The binder covers a patch of strands and loops on a Sphingomonas ABC-type sugar transport system substrate-binding protein. The loops present a tryptophan and a proline, and the strands add a histidine, tyrosines, a valine and acidic side chains.

Target sequence: MSRLSMRRTLIAMAATAALPALAAAAPGGETIYVHQYFSDDSYTEQVGRELDRCTQQGVQAGTLFGTWTPYVIDTPTAICRDGNKYPLE

Starting design, an 89-residue minibinder: NKEEEERKEIVEEIKELIEEGASPEEILIFKMANAKTEAERWVFGQFFPEAPSDFENLTAKQKRKLYKKLKKIAEKNWKKIKKKVKELQ

Backbone model:
Amino acid sequence: MSRLSMRRTLIAMAATAALPALAAAAPGGETIYVHQYFSDDSYTEQVGRELDRCTQQGVQAGTLFGTWTPYVIDTPTAICRDGNKYPLE
Amino acid sequence: NKEEEERKEIVEEIKELIEEGASPEEILIFKMANAKTEAERWVFGQFFPEAPSDFENLTAKQKRKLYKKLKKIAEKNWKKIKKKVKELQ
Repeated sequence: MSRLSMRRTLIAMAATAALPALAAAAPGGETIYVHQYFSDDSYTEQVGRELDRCTQQGVQAGTLFGTWTPYVIDTPTAICRDGNKYPLE
Repeated sequence: NKEEEERKEIVEEIKELIEEGASPEEILIFKMANAKTEAERWVFGQFFPEAPSDFENLTAKQKRKLYKKLKKIAEKNWKKIKKKVKELQ
């Protein structure tokens, strides 16, 4: 069993010279997610799903399919800025 | 009338869950956060008067924040909530 925990070290680093171009306030928008809701804290049986909506007013509630629970896994899908979706990173 | 009968059924269901050992979390999450009818909202409003009537219009982030707040209230006042359930019969 290969558990390749590839610490490809999210390049996160280094490469970032940190020159704040237009830095501006909401620098790059707001991340939107898919939210998967599970029946308990083992996170094995999904019972609900919700996708954030990207609007000009920012991130808004999406439609919930199924059941809401506090056992949630959030997966980022895009960056929301001025009602437009942009790729992550 | 029909709504009043539905309220009684909901209260009885909550009472049965409590007698079976349901936690404050179980009652709050599965019955309030997923309430669909006016009777359901009314019953939960008796226990949580500051809870919003339109949980589904909150973003996923707002739902989690509200849940954490209500969970603390429920845990702190659990004995009082159980007494209230008996009184609402």

Every structure and binding effect described here is computed, not measured. Each candidate makes one or more swaps in the template, the best design so far, which at first is the starting design. Swapped positions always belong to the binder.

The first candidate swaps phenylalanine 55 to methionine, in a loop where the ring rests against target Trp68. The predicted effect on binding is neutral. Met55 finds no lasting partner, and binder Phe30 loses touch with target Thr69, so neither lost contact seems essential. The template keeps Phe55.

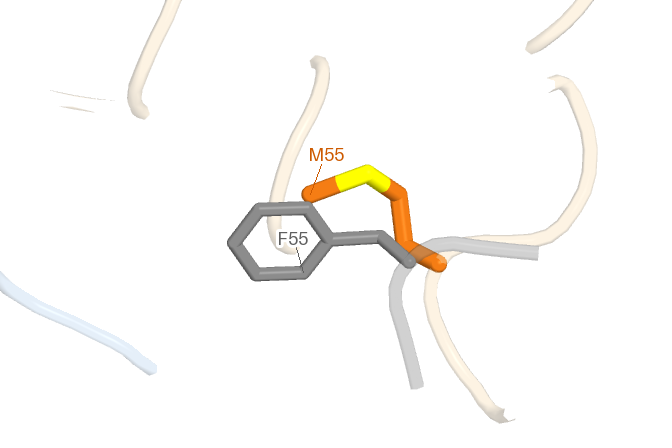
Phenylalanine 55 to methionine, with the old side chain in gray and the new in orange; target residues, blue in other close-ups, are too distant to be drawn. Dashes in these pictures mark polar contacts in a single prediction; the text counts only contacts that most of the models share.

Alanine 60 to lysine lengthens a helix 4 side chain that sits against target His35. Here the swap sharply lowers predicted binding. No reliable complex emerges, perhaps because a long, charged chain cannot fit where a methyl group did.

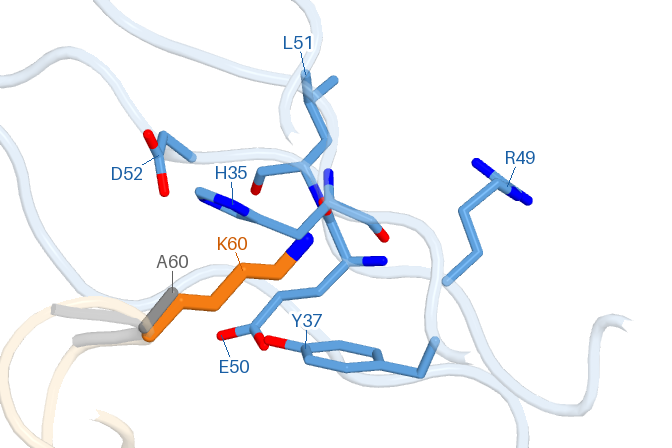
Alanine 60 to lysine, overlaid on the template's pose near target His35, Tyr37, Glu50 and Asp52.

Lysine 63 to alanine trims a helix 4 residue that forms a salt bridge with target Glu50 and lies against target Trp68. With this swap, the complex is expected to form far less readily. The binder cannot be placed with confidence, plausibly because alanine supplies neither lysine's charge nor its long hydrocarbon stem.

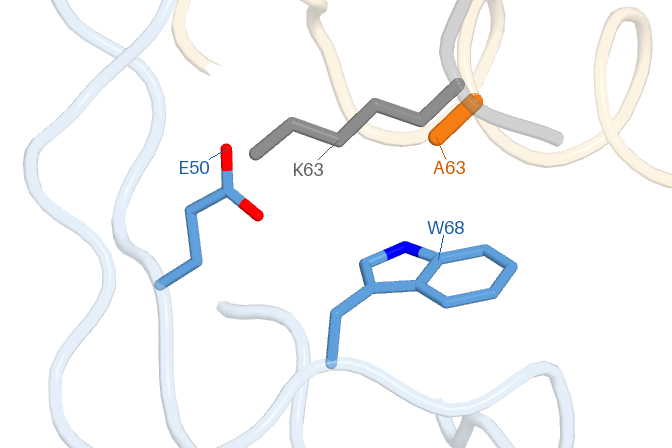
Lysine 63 to alanine, overlaid on the template's pose near target Glu50 and Trp68.

The next candidate combines arginine 64 to valine with tyrosine 67 to leucine, both in helix 4. The arginine touches target Val72 and pairs with target Asp74, while the tyrosine leans on target Trp68 and Pro70. Introduced into the template, the swaps produce a large loss in predicted binding. The binding geometry is uncertain, and the missing charge, the missing ring or both could be responsible.

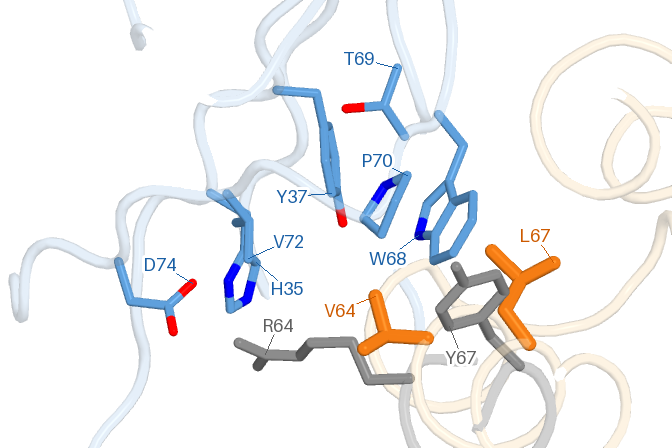
Arginine 64 to valine and tyrosine 67 to leucine, overlaid on the template's pose near target Trp68, Pro70, Val72 and Asp74.

The binder is next altered by tyrosine 67 to isoleucine alone, replacing the ring that meets target Trp68 and Pro70. Its modelled grip is thereby greatly loosened. No dependable arrangement is found, which suggests that a branched hydrophobic group is a poor substitute for a flat aromatic face.

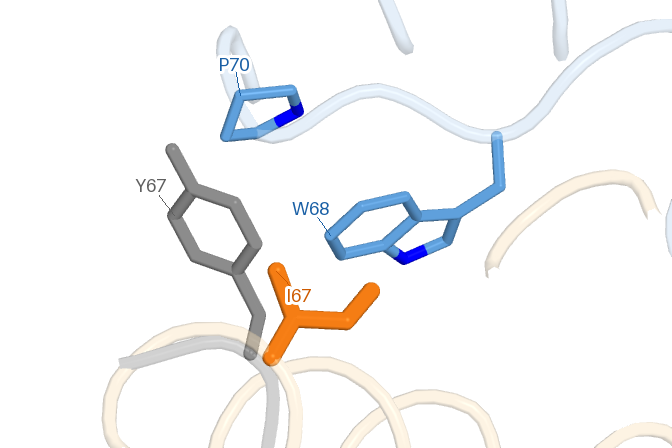
Tyrosine 67 to isoleucine, overlaid on the template's pose near target Trp68 and Pro70.

Alanine 60 to aspartate puts an acid in place of the methyl that touches target His35. The prediction: probable impairment, and a severe one. The new contacts cannot be trusted. Repulsion from target Glu50 and Asp52 may contribute, but lysine fares badly too, so crowding or burial of a polar group is the likelier shared cause.

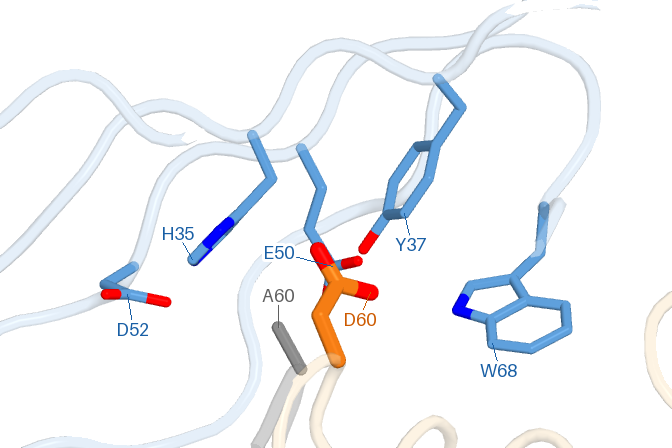
Alanine 60 to aspartate, overlaid on the template's pose near target His35, Tyr37, Glu50 and Asp52.

Alanine 33 to lysine and alanine 60 to tyrosine come together. Binder Ala33, in helix 2, touches target Trp68, and binder Ala60 touches target His35. If the binder undergoes both swaps, its complex is predicted to form much less readily. No convincing pose results. Either larger side chain could hold the surfaces apart, and this candidate cannot separate their effects.

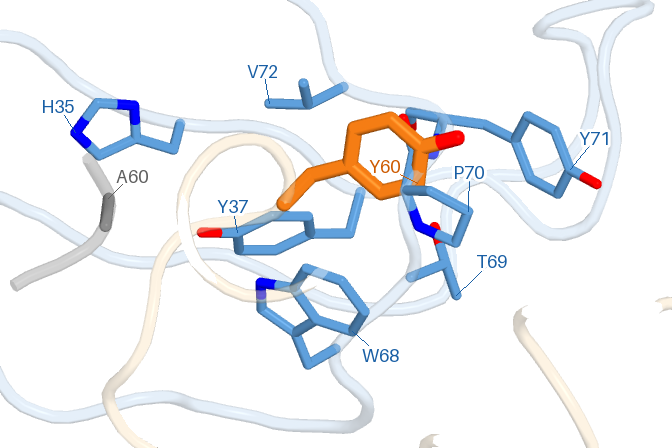
Alanine 60 to tyrosine, overlaid on the template's pose with target residues including His35, Tyr37 and Trp68.

Lysine 63 to leucine puts a purely hydrophobic group where the binder meets target Glu50 and Trp68. The computed effect on binding is strongly negative. As with alanine, the binder's placement is unresolved. Hydrocarbon bulk apparently is not enough, which points to lysine's charge and reach.

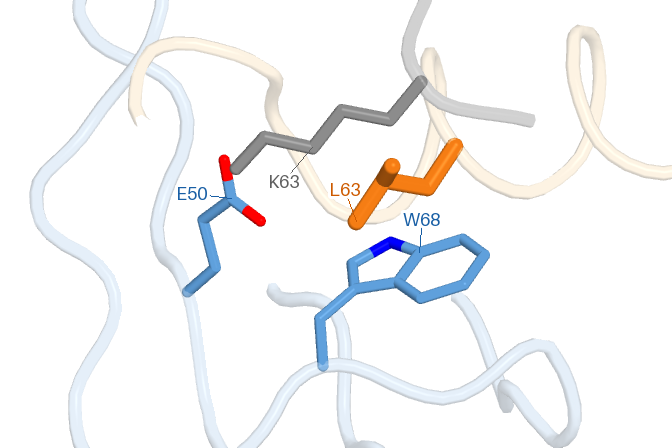
Lysine 63 to leucine, overlaid on the template's pose near target Glu50 and Trp68.

Glutamate 20 to arginine reverses a charge in helix 1, at a position with no persistent target contact. Here the swap raises predicted binding, and Arg20 joins the template. The arginine has no regular partner on the target either, so contacts do not explain the gain. A more positive binder may suit the acidic groups of this patch.

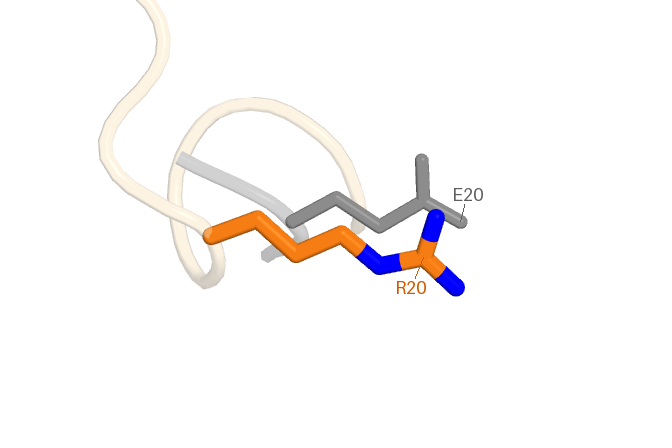
Glutamate 20 to arginine, with no target residue near enough to be drawn.

Arginine 64 to histidine replaces the salt-bridge partner of target Asp74. With this swap, the complex is expected to form about as readily. His64 settles against target Pro70, and binder Glu25 gains a hydrogen bond to target Tyr71, which together may offset the lost bridge. The template keeps Arg64.

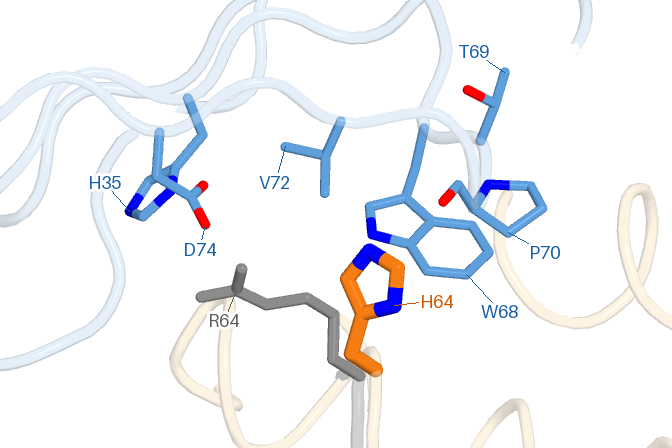
Arginine 64 to histidine, with target residues including Trp68, Pro70, Val72 and Asp74.

Asparagine 57 to arginine is paired with tyrosine 67 to glutamate. The asparagine, in a loop, only grazes target Ala61, whereas the tyrosine rests on target Trp68 and Pro70. Introduced into the template, the pair produces a steep loss in computed binding. There is no trustworthy pose to inspect. Trading the ring for an acid is the likely cause, given the isoleucine result, though Arg57 may share the blame.

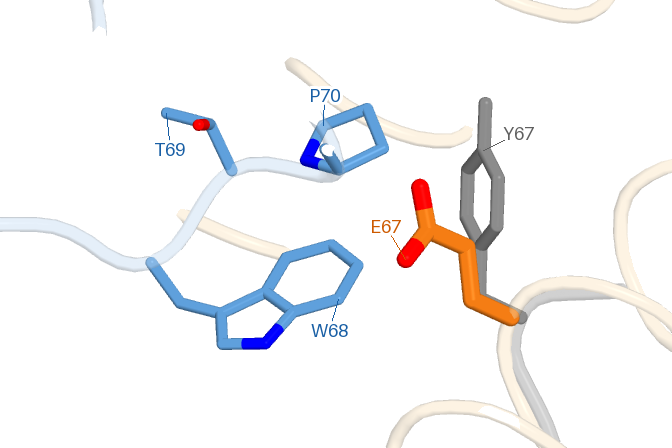
Tyrosine 67 to glutamate, overlaid on the template's pose near target Trp68, Thr69 and Pro70.

The binder is then altered at two loop positions, by glutamate 50 to glycine and threonine 59 to alanine. Its own Glu50 has no stable target contact, and its Thr59 touches target Gln60. The predicted grip is tightened, and both swaps enter the template. Ala59 still meets target Gln60 and Gly50 remains unengaged, so the contacts offer no explanation. Less negative charge or a changed loop shape could help, but neither swap can be credited alone.

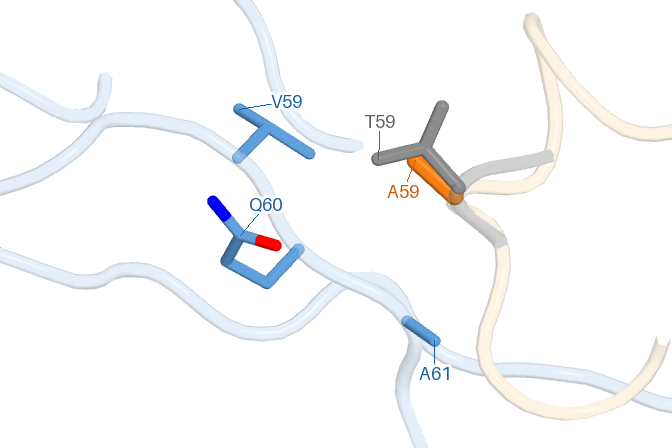
Threonine 59 to alanine, with the old binder overlaid on the new pose near target Val59, Gln60 and Ala61.

Alanine 60 to serine adds just a hydroxyl to the side chain facing target His35. The computed verdict: probable impairment, by a wide margin. Ser60 keeps that contact and even forms a hydrogen bond to target Tyr37. Presumably the bond does not repay the cost of taking a polar group out of water and into a snug space.

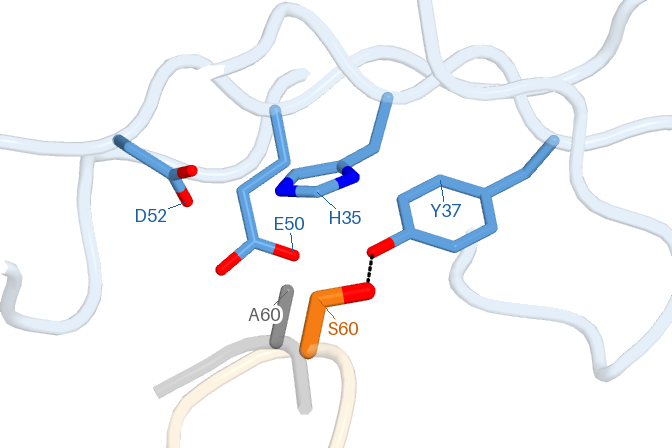
Alanine 60 to serine, with target His35, Tyr37, Glu50 and Asp52.

Tyrosine 67 to phenylalanine removes the hydroxyl from the ring lying on target Trp68 and Pro70. The predicted effect on binding is positive, and Phe67 is carried forward. The ring keeps both partners, and binder Asn34 gains a contact with target Thr67. Taken with the other swaps here, this suggests that the aromatic face does the work and sits more comfortably without a polar tip.

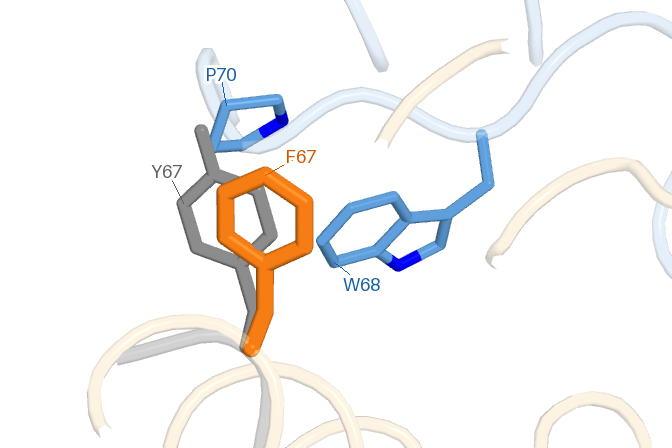
Tyrosine 67 to phenylalanine, with target Trp68 and Pro70.

Alanine 33 to lysine, now alone, enlarges the helix 2 residue that abuts target Trp68. Here the swap greatly lowers modelled binding. Lys33 meets target Thr67 instead, and binder Met32 comes against target Trp68. Binder Asn34 loses its contact with target Thr67 and its hydrogen bond to the backbone of target Trp68, while binder Glu25 loses the bond to target Tyr71 that the template by now makes. The long side chain seems to push helix 2 out of its seat.

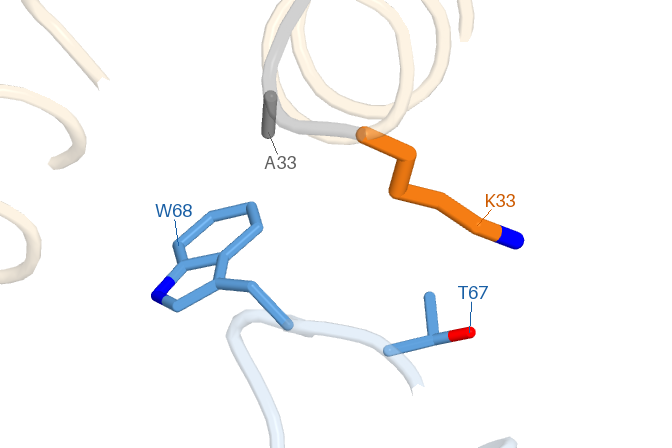
Alanine 33 to lysine, with target Thr67 and Trp68.

Glutamate 25 to isoleucine and isoleucine 29 to methionine also change helix 2, where the glutamate hydrogen-bonds to target Tyr71 and the isoleucine touches target Pro70. If the binder undergoes both, its complex is predicted to form far less readily. Neither new residue stays in contact with the target. Isoleucine cannot make the hydrogen bond, and flexible methionine may pack less firmly, but their shares of the loss are unknown.

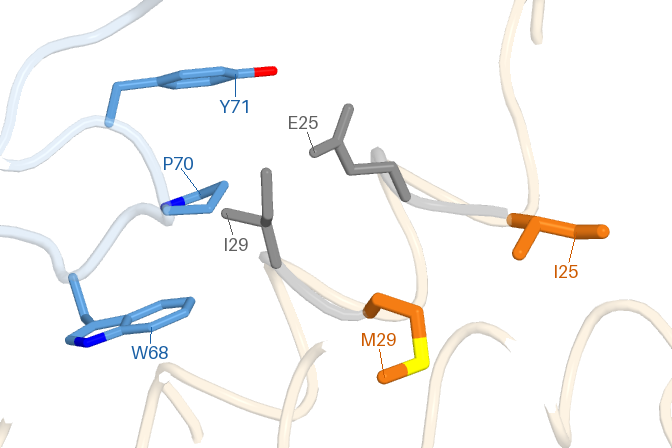
Glutamate 25 to isoleucine and isoleucine 29 to methionine, with target Trp68, Pro70 and Tyr71.

Leucine 58 to phenylalanine enlarges a loop residue that just brushes target Glu50 and Ala61. Introduced into the template, it produces a loss in predicted binding. Phe58 retains only the faint contact with target Ala61. So small a change in contacts explains little, though the ring may fit the loop less well.

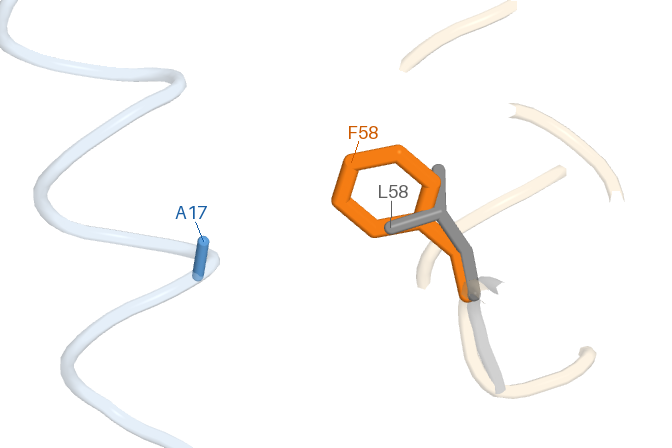
Leucine 58 to phenylalanine, with the old binder overlaid on the new pose and target Ala17 drawn.

The binder is altered by leucine 58 to tryptophan, again replacing the residue that skims target Glu50 and Ala61. Its computed grip is thereby much loosened. No credible complex is obtained. The larger ring costs more than the smaller, consistent with limited room at this position.

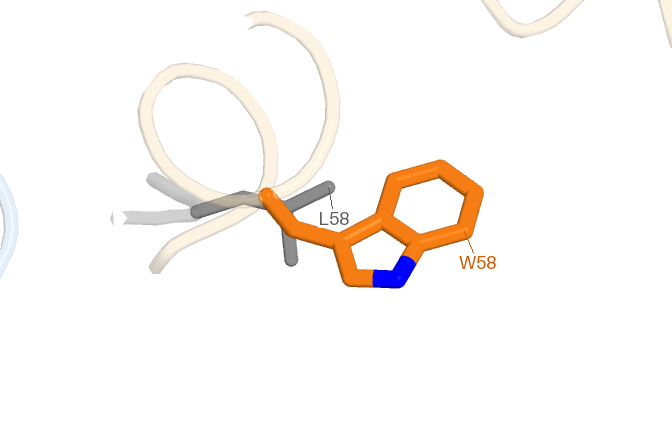
Leucine 58 to tryptophan, overlaid on the template's pose with no target residue near enough to be drawn.

Arginine 64 to isoleucine replaces the side chain that lies on target Val72 and pairs with target Asp74. The prediction: probable impairment. Ile64 touches target Trp68 and Pro70 instead, which apparently does not make up for the lost contacts. Histidine gives up the same salt bridge at no evident cost, so the position may prefer a polar side chain, or dislike branching next to the helix backbone.

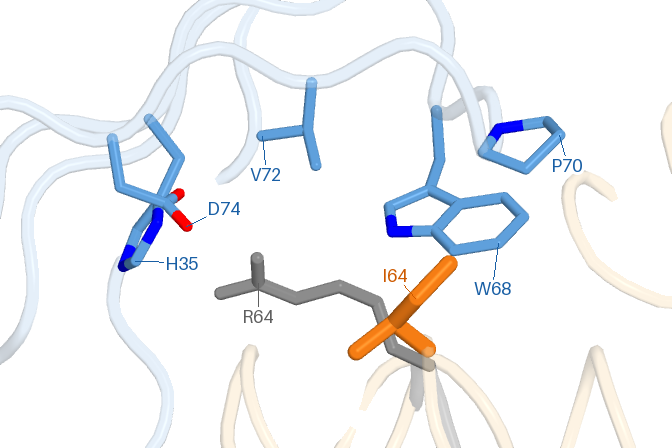
Arginine 64 to isoleucine, with target His35, Trp68, Pro70, Val72 and Asp74.

The best design overall carries glutamate 20 to arginine, glutamate 50 to glycine, threonine 59 to alanine and tyrosine 67 to phenylalanine. It is predicted to bind far better than the starting design, and its interface is modelled with confidence.

Final sequence: NKEEEERKEIVEEIKELIERGASPEEILIFKMANAKTEAERWVFGQFFPGAPSDFENLAAKQKRKLFKKLKKIAEKNWKKIKKKVKELQ

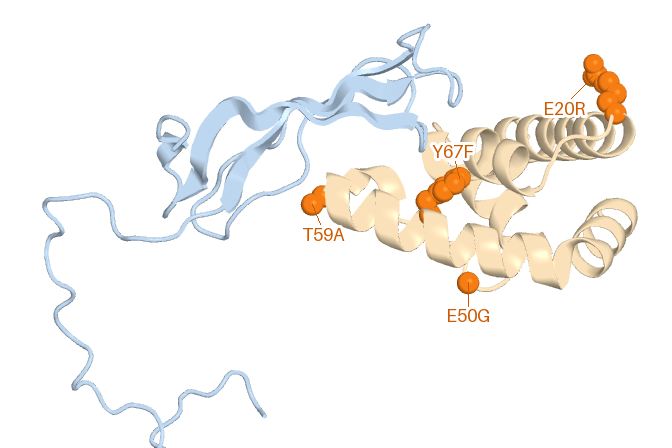
The whole final complex, with the target in pale blue, the binder in pale orange and the side chains that differ from the start as orange spheres.

The predictions favor a binder that gathers helices 2 and 4 around target Trp68 and Pro70. On helix 4, they call for an aromatic ring at 67, with phenylalanine ahead of tyrosine, a lysine at 63 that reaches both target Trp68 and Glu50, and an alanine at 60 against target His35. Arginine at 64 pairs with target Asp74, although histidine serves about as well. On helix 2, they favor a small Ala33 beside target Trp68, with binder Asn34 bonding to that residue's backbone. Binder Glu25 and Ile29, tested only together, are best kept facing target Tyr71 and Pro70.

The swaps to avoid, by the same predictions, are larger or polar side chains at binder position 60, lysine at 33, short uncharged residues at 63, isoleucine at 64, non-aromatic residues at 67 and bulky rings at 58. Outside the central contacts, they favor binder Arg20 and the pairing of Gly50 with Ala59, possibly because both changes make the binder more positive.